Tuning a minibinder against a gamma-glutamylcyclotransferase AIG2-like protein

The target is a gamma-glutamylcyclotransferase AIG2-like domain-containing protein from Nitrospinota, and the sequence used may be just one domain of it.

Target sequence: MSEKISVFTYNELMNEDYFKEMGFDCIEKVTVTLSAQRLVFNRLPPEGTGAEGQGLPNIEPTPNNAGMMEGVLYEMKDDFLPKLDEFHGYPSECNRKLMELNRHDFNTVRGIVYFAQPNRIGEKLKPNKALMQLYKKTRKEMTMLYFARLMNTRTCD

The site combines helical residues (Met144, Leu145, Tyr146, Ala148, Arg149, Asn152), strand residues (Thr33, Arg38, Met68, Glu70, Phe106) and loop residues (Ala66, Gly67, His104, Asp105, Thr143). The binder is a 67-residue minibinder with three helices.

Starting binder sequence: GSRRLTDAELDRALDEIRAHGRAPSVPITDDVFAQLRRYGERRAREAARAGDPEAYRKYARHVPHPQ

Modelled complex:
């Protein structure tokens, strides 16, 4: 009977070991793409946290709907929604909405996507090395081209 | 805007990424990324139509929807 949710992750939670360390569990996971959006690092850390110039992952619409980004979609019990909300600081730090996602087998699926509230977006921010190292450990969840571009991201530290 | 890369340059970059995880021959800017993605998609689709599974795998590893 348990109700289920699907959540699209493009931050630390893409790494399944980290996901489990944070207390989450999933029924199924799959790599998917989110069209018309690009990965950026312009989310301000919660006040009193983070290093100077540090930005957290966020999504951003692309001008011609030509962008795309990859992430891990977790199917999980809906009981986890409060913990997902807490992790993302919903609603003050992030908002969330249901978005259409593309599986690599051409099927579409819908999933919850978190994104920074407008007042929590900053300029000239960069991720820290710890996050980039976690993405590096998550290489197998991404296509080779996307991973190669992601690894070119400059860090704040 | 940006310079259009030739098929040979694009193919070299994808081989470098497969072999080394990076492409020293070109900077992977947003524009170069888009060109590489379109090229990889096209070549994977061509390989599928030709019934060439080795060529298909060569390009499909780089892109989400290769066919």
């Amino acid at each position: 009977m348990s109700e289920k949710i699907s959540v699209f992750t493009y931050n630390e939670l893409m790494n399944e070991d980290y996901f489990k360390e944070m207390g989450f569990d999933c029924i199924e996971k799959v790599t998917v793409t989110l069209s018309a959006q690009r990965l950026v690092f312009n989310r301000l850390p919660p006040e009193g946290t983070g290093a100077e110039g540090q930005g957290l992952p966020n999504i951003e619409p692309t001008p011609n709907n030509a962008g795309m980004m990859e992430g891990v979609l977790y199917e999980m019990k809906d009981d986890f929604l409060p913990k997902l909300d807490e992790f993302h600081g919903y609603p003050s730090e992030c908002n969330r909405k249901l978005m259409e996602l593309n599986r690599h087998d051409f099927n579409t699926v819908r999933g919850i996507v978190y994104f920074a509230q407008p007042n929590r977006i900053g300029e000239k921010l960069k991720p820290n090395k710890a996050l980039m190292q976690l993405y590096k450990k998550t290489r197998k969840e991404m296509t080779m081209l996307y991973f190669a571009r992601l690894m070119n991201t400059r860090t704040c530290d | 805007g940006s310079r259009r890369l030739t098929d040979a340059e694009l193919d070299r970059a994808l081989d470098e990424i497969r072999a080394h995880g990076r492409a020293p021959s070109v900077p992977i800017t947003d524009d170069v990324f888009a060109q590489l993605r379109r090229y990889g998609e096209r070549r994977a689709r061509e390989a599928a139509r030709a019934g060439d599974p080795e060529a298909y795998r060569k390009y499909a590893r780089h892109v989400p929807h290769p066919q």

All structures and binding outcomes here are computed, not measured. Each trial mutates the baseline, meaning the best binder so far, and is compared with it.

Trial 1. In the binder's tail, Gln67 rests against target Phe106. What does Gln67→Leu do? Result: The mutation is predicted to be tolerated, with no real gain, and the baseline stays. Leucine only grazes target Phe106, so the greasier side chain apparently finds little to bury itself against.

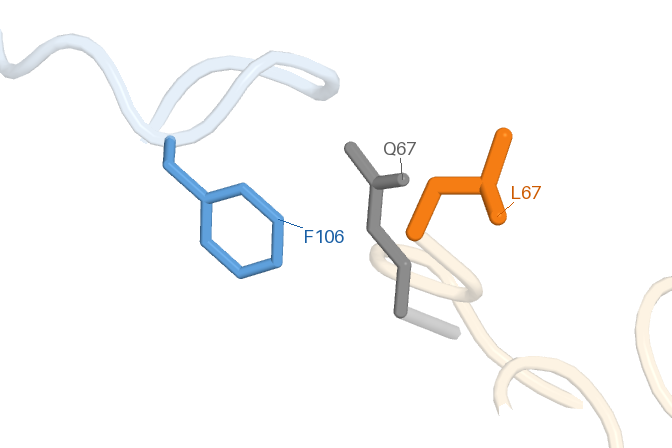
Gln67→Leu beside target Phe106, with the old side chain gray, the new one orange and target residues blue. Throughout, dashed lines are the polar contacts of just the one model drawn; the text counts only contacts that most of the models share.

Trial 2. Arg61 and His62, in helix 3, both lie against target Met144, and they hydrogen-bond through backbone to target Met144 and Thr143, respectively. What follows from Arg61→Ala with His62→Asn? Result: The predicted effect is strongly negative, and the pair is dropped. No reliable bound arrangement emerges. Smaller side chains probably leave target Met144 less covered, though neither mutation can be singled out.

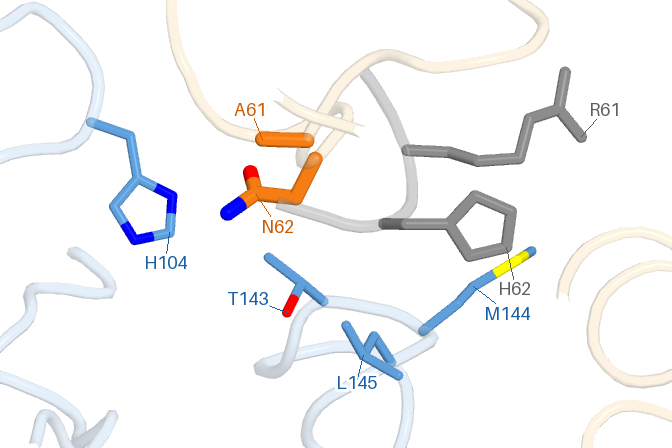
Arg61→Ala and His62→Asn laid onto the baseline's pose, with target His104, Thr143, Met144 and Leu145.

Trial 3. In helix 2, Phe33 contacts target Met68, Leu145, Tyr146 and Arg149, while Arg37 touches target Met68 and hydrogen-bonds to the backbone of target Ala66. How do Phe33→Lys and Arg37→Val fare together? Result: They are predicted to be highly damaging and are not kept. The binder's placement becomes uncertain. A charge in a largely hydrophobic patch and a valine unable to make arginine's hydrogen bond are both plausible causes.

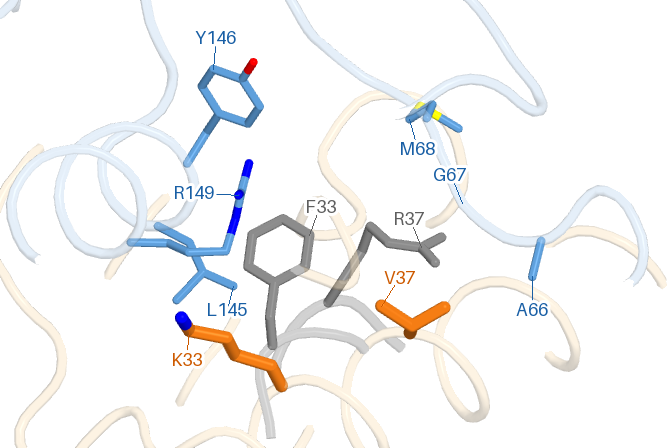
Phe33→Lys and Arg37→Val among target Ala66, Gly67, Met68, Leu145, Tyr146 and Arg149.

Trial 4. Pro64, just beyond helix 3, nestles among target Thr33, Met68, His104 and Thr143. What is the effect of Pro64→Gly? Result: The predicted effect is negative, so proline stays. Glycine only brushes target His104 and Thr143. Removing the ring likely both empties this hollow and loosens the tail.

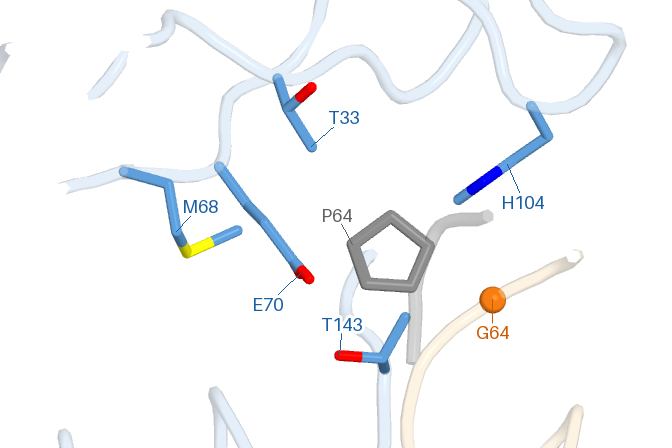
Pro64→Gly with target Thr33, Met68, Glu70, His104 and Thr143.

Trial 5. Ile17, in helix 1, leans on target Met144 and Ala148, and Val63, in the tail, skims target Thr143. What comes of Ile17→Leu with Val63→Ala? Result: The pair is predicted to be very damaging and is discarded. The complex cannot be modelled with confidence. Leucine's different branching may fit poorly, or the smaller alanine may support the tail less well.

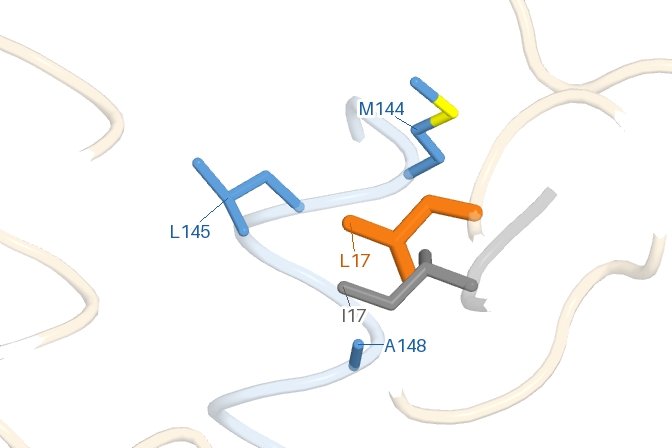
Ile17→Leu near target Met144, Leu145 and Ala148.

Trial 6. Arg18, in helix 1, hardly reaches target Met144, and Ala34, in helix 2, has no lasting target contact. What happens with Arg18→Phe and Ala34→Leu? Result: The predicted effect is positive, and both enter the baseline. Phe18 settles against target Met144 and Leu34 lightly touches target Ala66, although binder Phe33 loses target Met68. Aromatic rings pair well with methionine, which may explain the gain, but the two mutations are not tested apart.

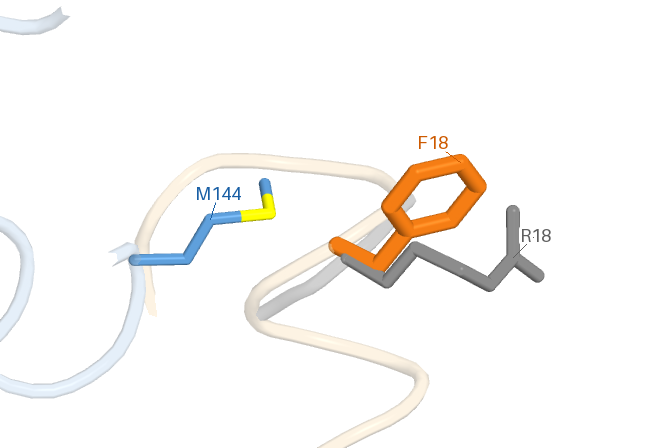
Arg18→Phe beside target Met144.

Trial 7. Arg22, in the loop after helix 1, makes no consistent contact with the target. Does Arg22→Gln matter? Result: It is predicted to be tolerated, leaving the baseline as it is. Glutamine just skims target Ala148, and the charge here seems to count for little.

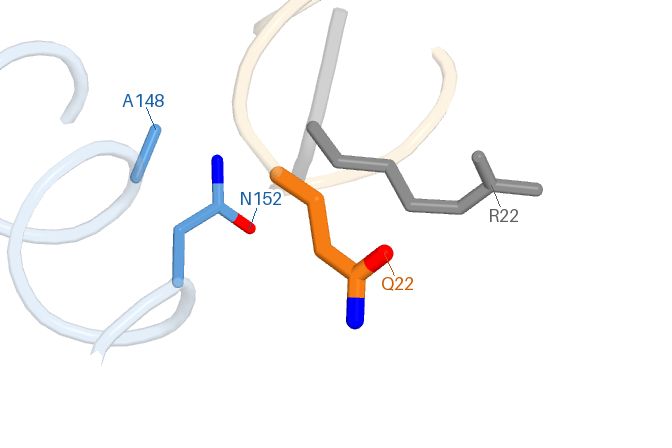
Arg22→Gln near target Ala148 and Asn152.

Trial 8. Phe33 now sits against target Leu145, Tyr146 and Arg149, and its helix 2 neighbour Leu36 also meets target Leu145. What do Phe33→Asn and Leu36→Ala do? Result: The predicted effect is severely negative, and neither is retained. No dependable docking is found. Together, the smaller residues probably strip away the hydrophobic surface that covers target Leu145.

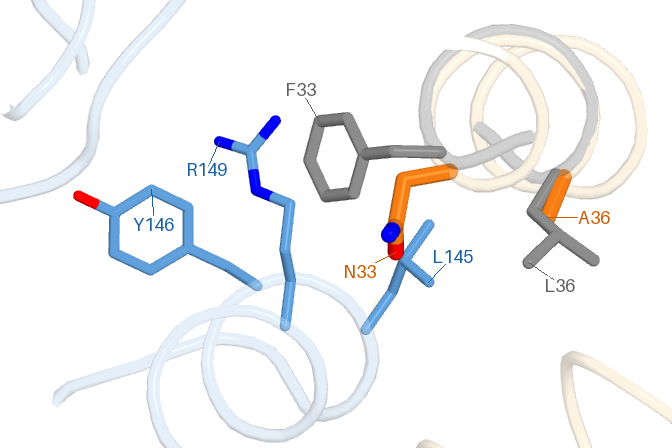
Phe33→Asn and Leu36→Ala laid onto the baseline's pose, with target Leu145, Tyr146 and Arg149.

Trial 9. Asp30, in helix 2, forms salt bridges with target Arg38 and Arg149, while Arg61 contacts target Met144 and shares a backbone hydrogen bond with it. How does the binder respond to Asp30→Glu with Arg61→Lys? Result: The pair is predicted to be highly damaging and is set aside. Glu30 keeps the bridge to target Arg38 but merely rests on target Arg149, whereas Lys61 preserves arginine's contacts. The binder shifts, losing contacts with target Thr33, His104 and Thr143. The longer acid may be unable to serve both target arginines, though lysine could contribute too.

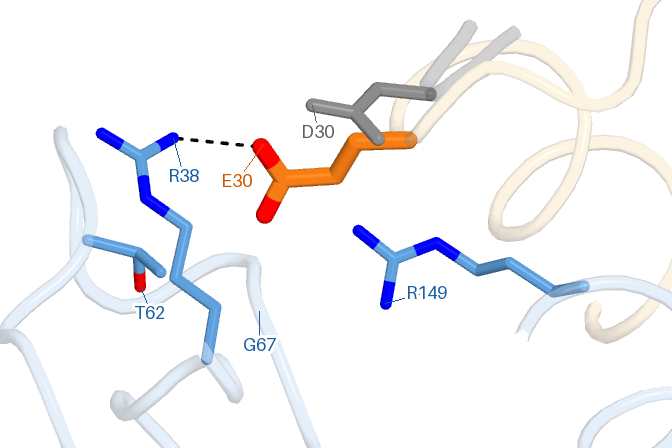
Asp30→Glu with target Arg38, Thr62, Gly67 and Arg149.

Trial 10. Ala23 lies in the loop between helices 1 and 2, without steady target contact. What does Ala23→Pro bring? Result: It is predicted to be advantageous and joins the baseline. Proline has no regular partner on the target either, but binder Ile28 gains contact with target Ala148. A stiffer loop may hold that residue in a better position.

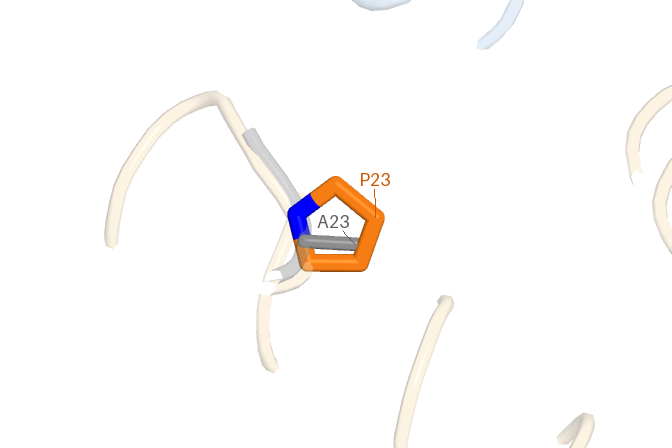
Ala23→Pro, with no target residue near enough to draw.

Trial 11. Further along that loop, Ile28 lies against target Ala148 and Arg149. How does Ile28→Leu compare? Result: The predicted effect is positive, and leucine is carried forward. It keeps the same partners, while distant binder His65 gains a hydrogen bond to the backbone of target Arg103. Leucine may suit the surface better, but the local contacts do not explain the gain.

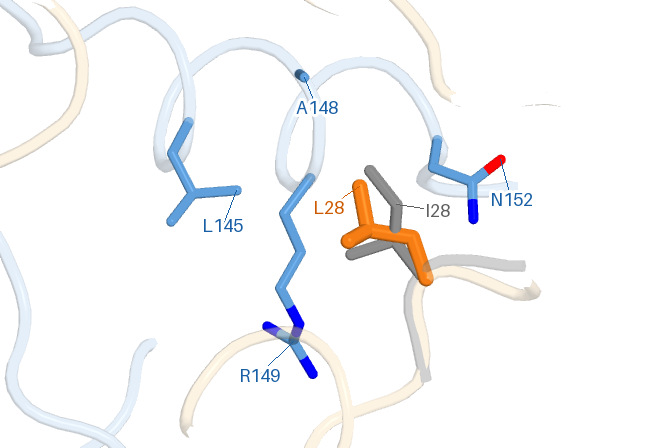
Ile28→Leu beside target Leu145, Ala148, Arg149 and Asn152.

Trial 12. Pro64 now touches target Thr33 and Thr143 and has a backbone hydrogen bond with target His104. What about Pro64→Leu? Result: Leucine is predicted to be very damaging, and proline remains. Leu64 meets target Phe106 instead, and as the binder shifts, its Arg61 loses target Met144 and its Ile17 loses target Ala148. A larger hydrophobic group apparently cannot replace the compact, rigid ring.

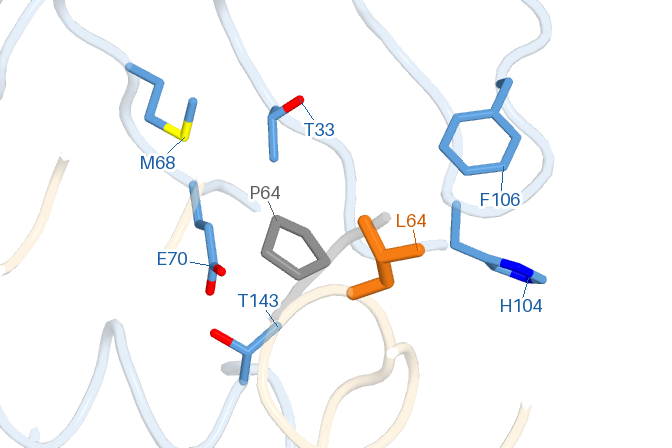
Pro64→Leu with target Thr33, Met68, Glu70, His104, Phe106 and Thr143.

Trial 13. With Pro64 still set against target Thr33, His104 and Thr143, what does Pro64→Ser do? Result: The predicted effect is strongly negative, so the baseline stands. Serine scarcely touches target His104 and Thr143. The binder moves, its Arg61 losing the backbone bond to target Met144 and its His65 losing target Thr33 and Met68. Since glycine, leucine and serine all fall short, proline's shape and backbone restraint probably matter more than size alone.

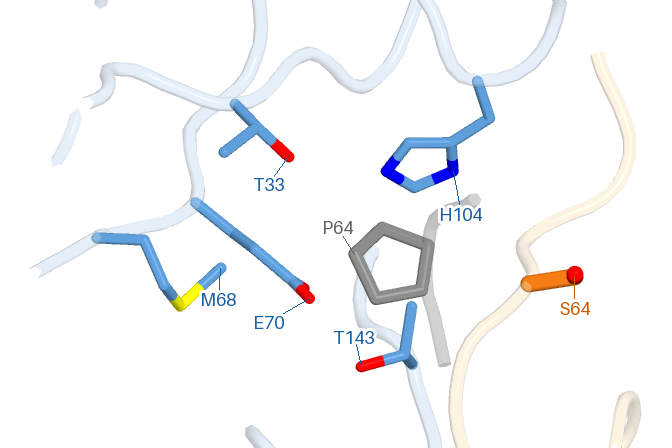
Pro64→Ser with target Thr33, Met68, Glu70, His104 and Thr143.

Trial 14. Loop residue Arg22 has no stable target partner, while Pro64 contacts target Thr33, His104 and Thr143. What if Arg22→Gln and Pro64→Leu are combined? Result: The combination is predicted to be severely damaging and is not adopted. Gln22 stays clear of the target, Leu64 again meets target Phe106, and the shifted binder's Arg61 loses target Met144. This mirrors trial 12, pointing to the leucine as the cause.

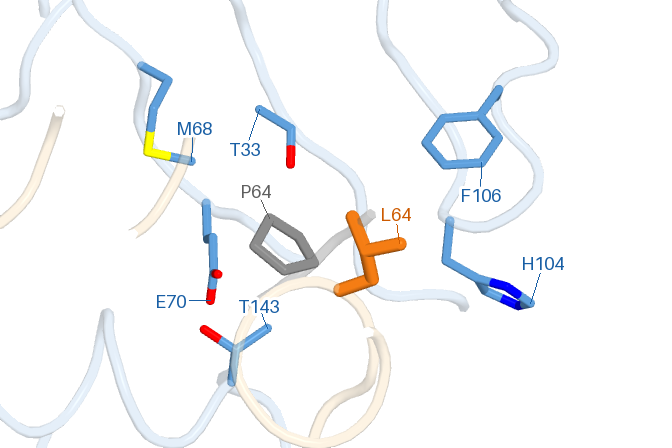
Pro64→Leu, from the double mutant, with target Thr33, Met68, His104, Phe106 and Thr143.

Trial 15. Ile17 still presses on target Met144 and Ala148 from helix 1. What is the effect of Ile17→Val? Result: The predicted effect is negative, and isoleucine is kept. Valine holds the same partners, but binder Pro23 moves onto target Ala148 and Asn152, while binder Leu28 loses target Ala148 and binder His65 loses its bond to target Arg103. Isoleucine's exact shape may help seat the neighbouring loop, which would also fit trial 5.

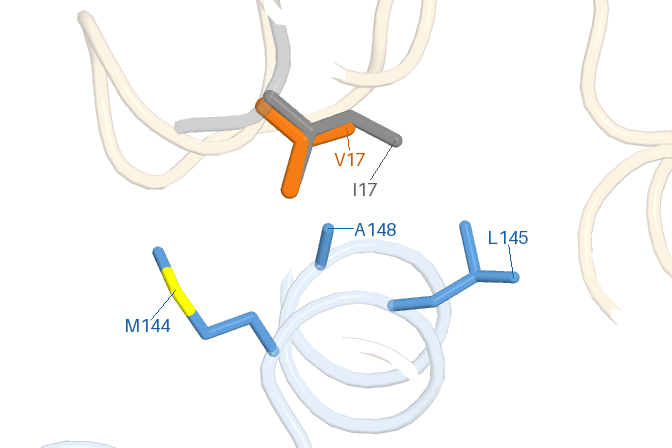
Ile17→Val near target Met144, Leu145 and Ala148.

Trial 16. Gly21, in the loop leaving helix 1, lightly brushes target Ala148. How does Gly21→Tyr fare? Result: It is predicted to be damaging, and glycine stays. Tyrosine reaches target Arg139 and Met144, yet binder His65 loses its contacts with target Thr33, Met68 and Arg103. The bulky ring may disturb the binder's seating, or the turn may need glycine's backbone freedom.

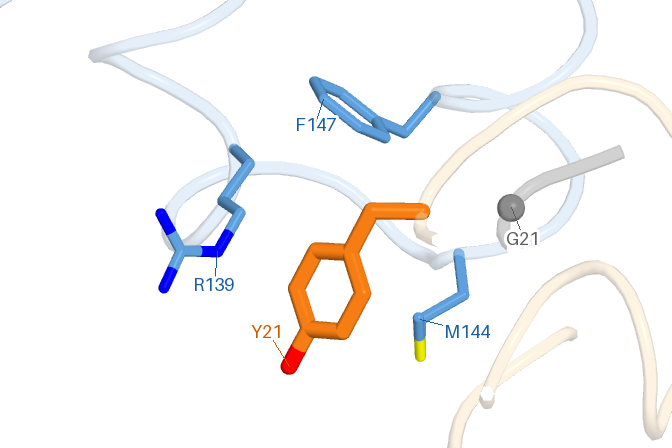
Gly21→Tyr with target Arg139, Met144 and Phe147.

Trial 17. Loop residue Thr29 has no persistent target contact, and the adjacent Asp30 pairs with target Arg38 and Arg149. What follows from Thr29→Lys with Asp30→Val? Result: The predicted effect is strongly negative, and both are dropped. No convincing bound structure is obtained. Valine cannot form salt bridges, and lysine adds positive charge near the target's arginines, so either or both may be responsible.

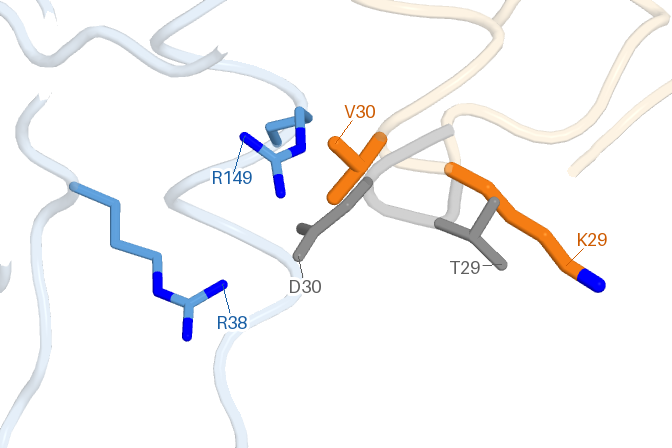
Thr29→Lys and Asp30→Val near target Arg38 and Arg149.

Trial 18. Neither Pro24, in the first connecting loop, nor Ala44, in helix 2, holds a contact with the target. What do Pro24→Lys and Ala44→Val do? Result: The pair is predicted to be advantageous and becomes part of the baseline. Both new residues stay off the target. Binder Phe33 regains target Met68 and binder Arg37 hydrogen-bonds to target Thr33, while the tail gives up contacts with those same target residues. The benefit appears indirect and cannot be assigned to either mutation.

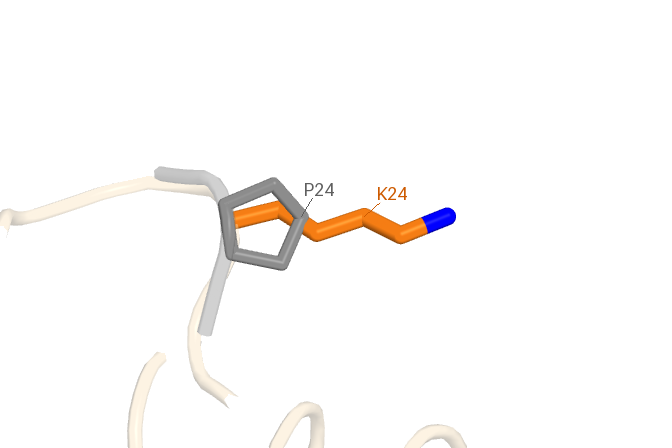
Pro24→Lys, with no target residue within drawing range.

Trial 19. In helix 2, Phe33 contacts target Met68, Leu145, Tyr146 and Arg149, and the binder's own Arg38 grazes target Ala66. What comes of Phe33→Val with Arg38→Val? Result: The predicted effect is negative, and the baseline is unchanged. Val33 retains only target Leu145 and Arg149, and Val38 has no steady contact. Binder Arg37 also loses its hydrogen bond to target Thr33 and its salt bridge to target Glu70. Valine is probably too small to span the phenylalanine's patch, though the second mutation may share the cost.

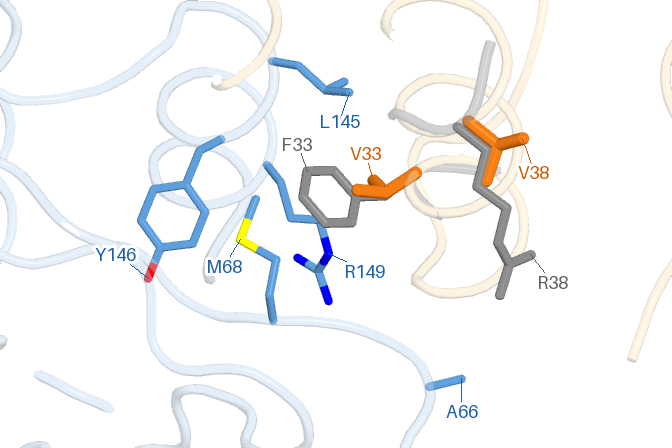
Phe33→Val and binder Arg38→Val with target Ala66, Met68, Leu145, Tyr146 and Arg149.

The best design overall is the baseline from trial 18, carrying Arg18→Phe, Ala23→Pro, Pro24→Lys, Ile28→Leu, Ala34→Leu and Ala44→Val. It is predicted to be far better than the starting binder, and its interface is modelled with confidence.

Final binder sequence: GSRRLTDAELDRALDEIFAHGRPKSVPLTDDVFLQLRRYGERRVREAARAGDPEAYRKYARHVPHPQ

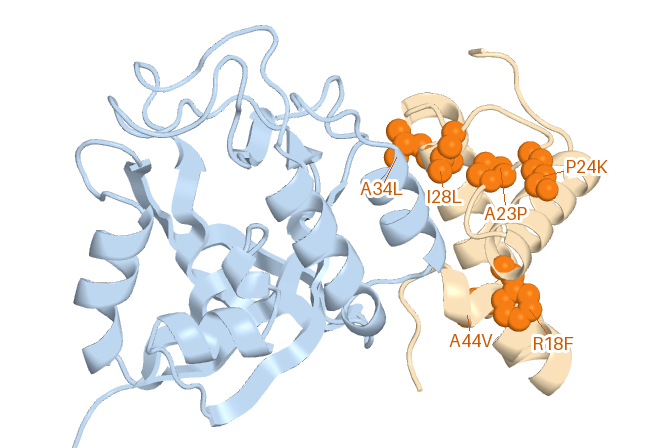
The whole final complex, with the target pale blue, the binder pale orange and the side chains that differ from the start as orange spheres.

What does this target want from a binder? The predictions favor hydrophobic cover along the target helix running from Met144 to Asn152. Binder Ile17 and Phe18 meet target Met144, Leu28 lies on target Ala148 and Arg149, and Phe33 and Leu36 cover target Leu145, with the large ring also reaching target Met68 and Tyr146. Binder Leu34 adds contact with target Ala66.

Around this core, the predictions favor a short acid at binder position 30 to bridge target Arg38 and Arg149, and an arginine at 37 to reach target Thr33 and Glu70. Binder Arg61 and His62 supply packing and backbone hydrogen bonds at target Met144 and Thr143. The evidence for binder positions 18, 30, 33, 34, 36, 37, 61 and 62 comes from paired mutations, so their individual roles are less certain. Single mutations support the binder's Ile17, Gly21, Pro23, Leu28 and especially Pro64, beside target His104.

The predictions argue against replacing binder Pro64, shortening Ile17, putting a bulky ring at 21, making position 33 small or polar, or altering the acid at 30. Binder positions 22 and 67 each accept the substitute tried, without benefit, while changes away from the contact surface can help, probably by adjusting how the contacting residues sit.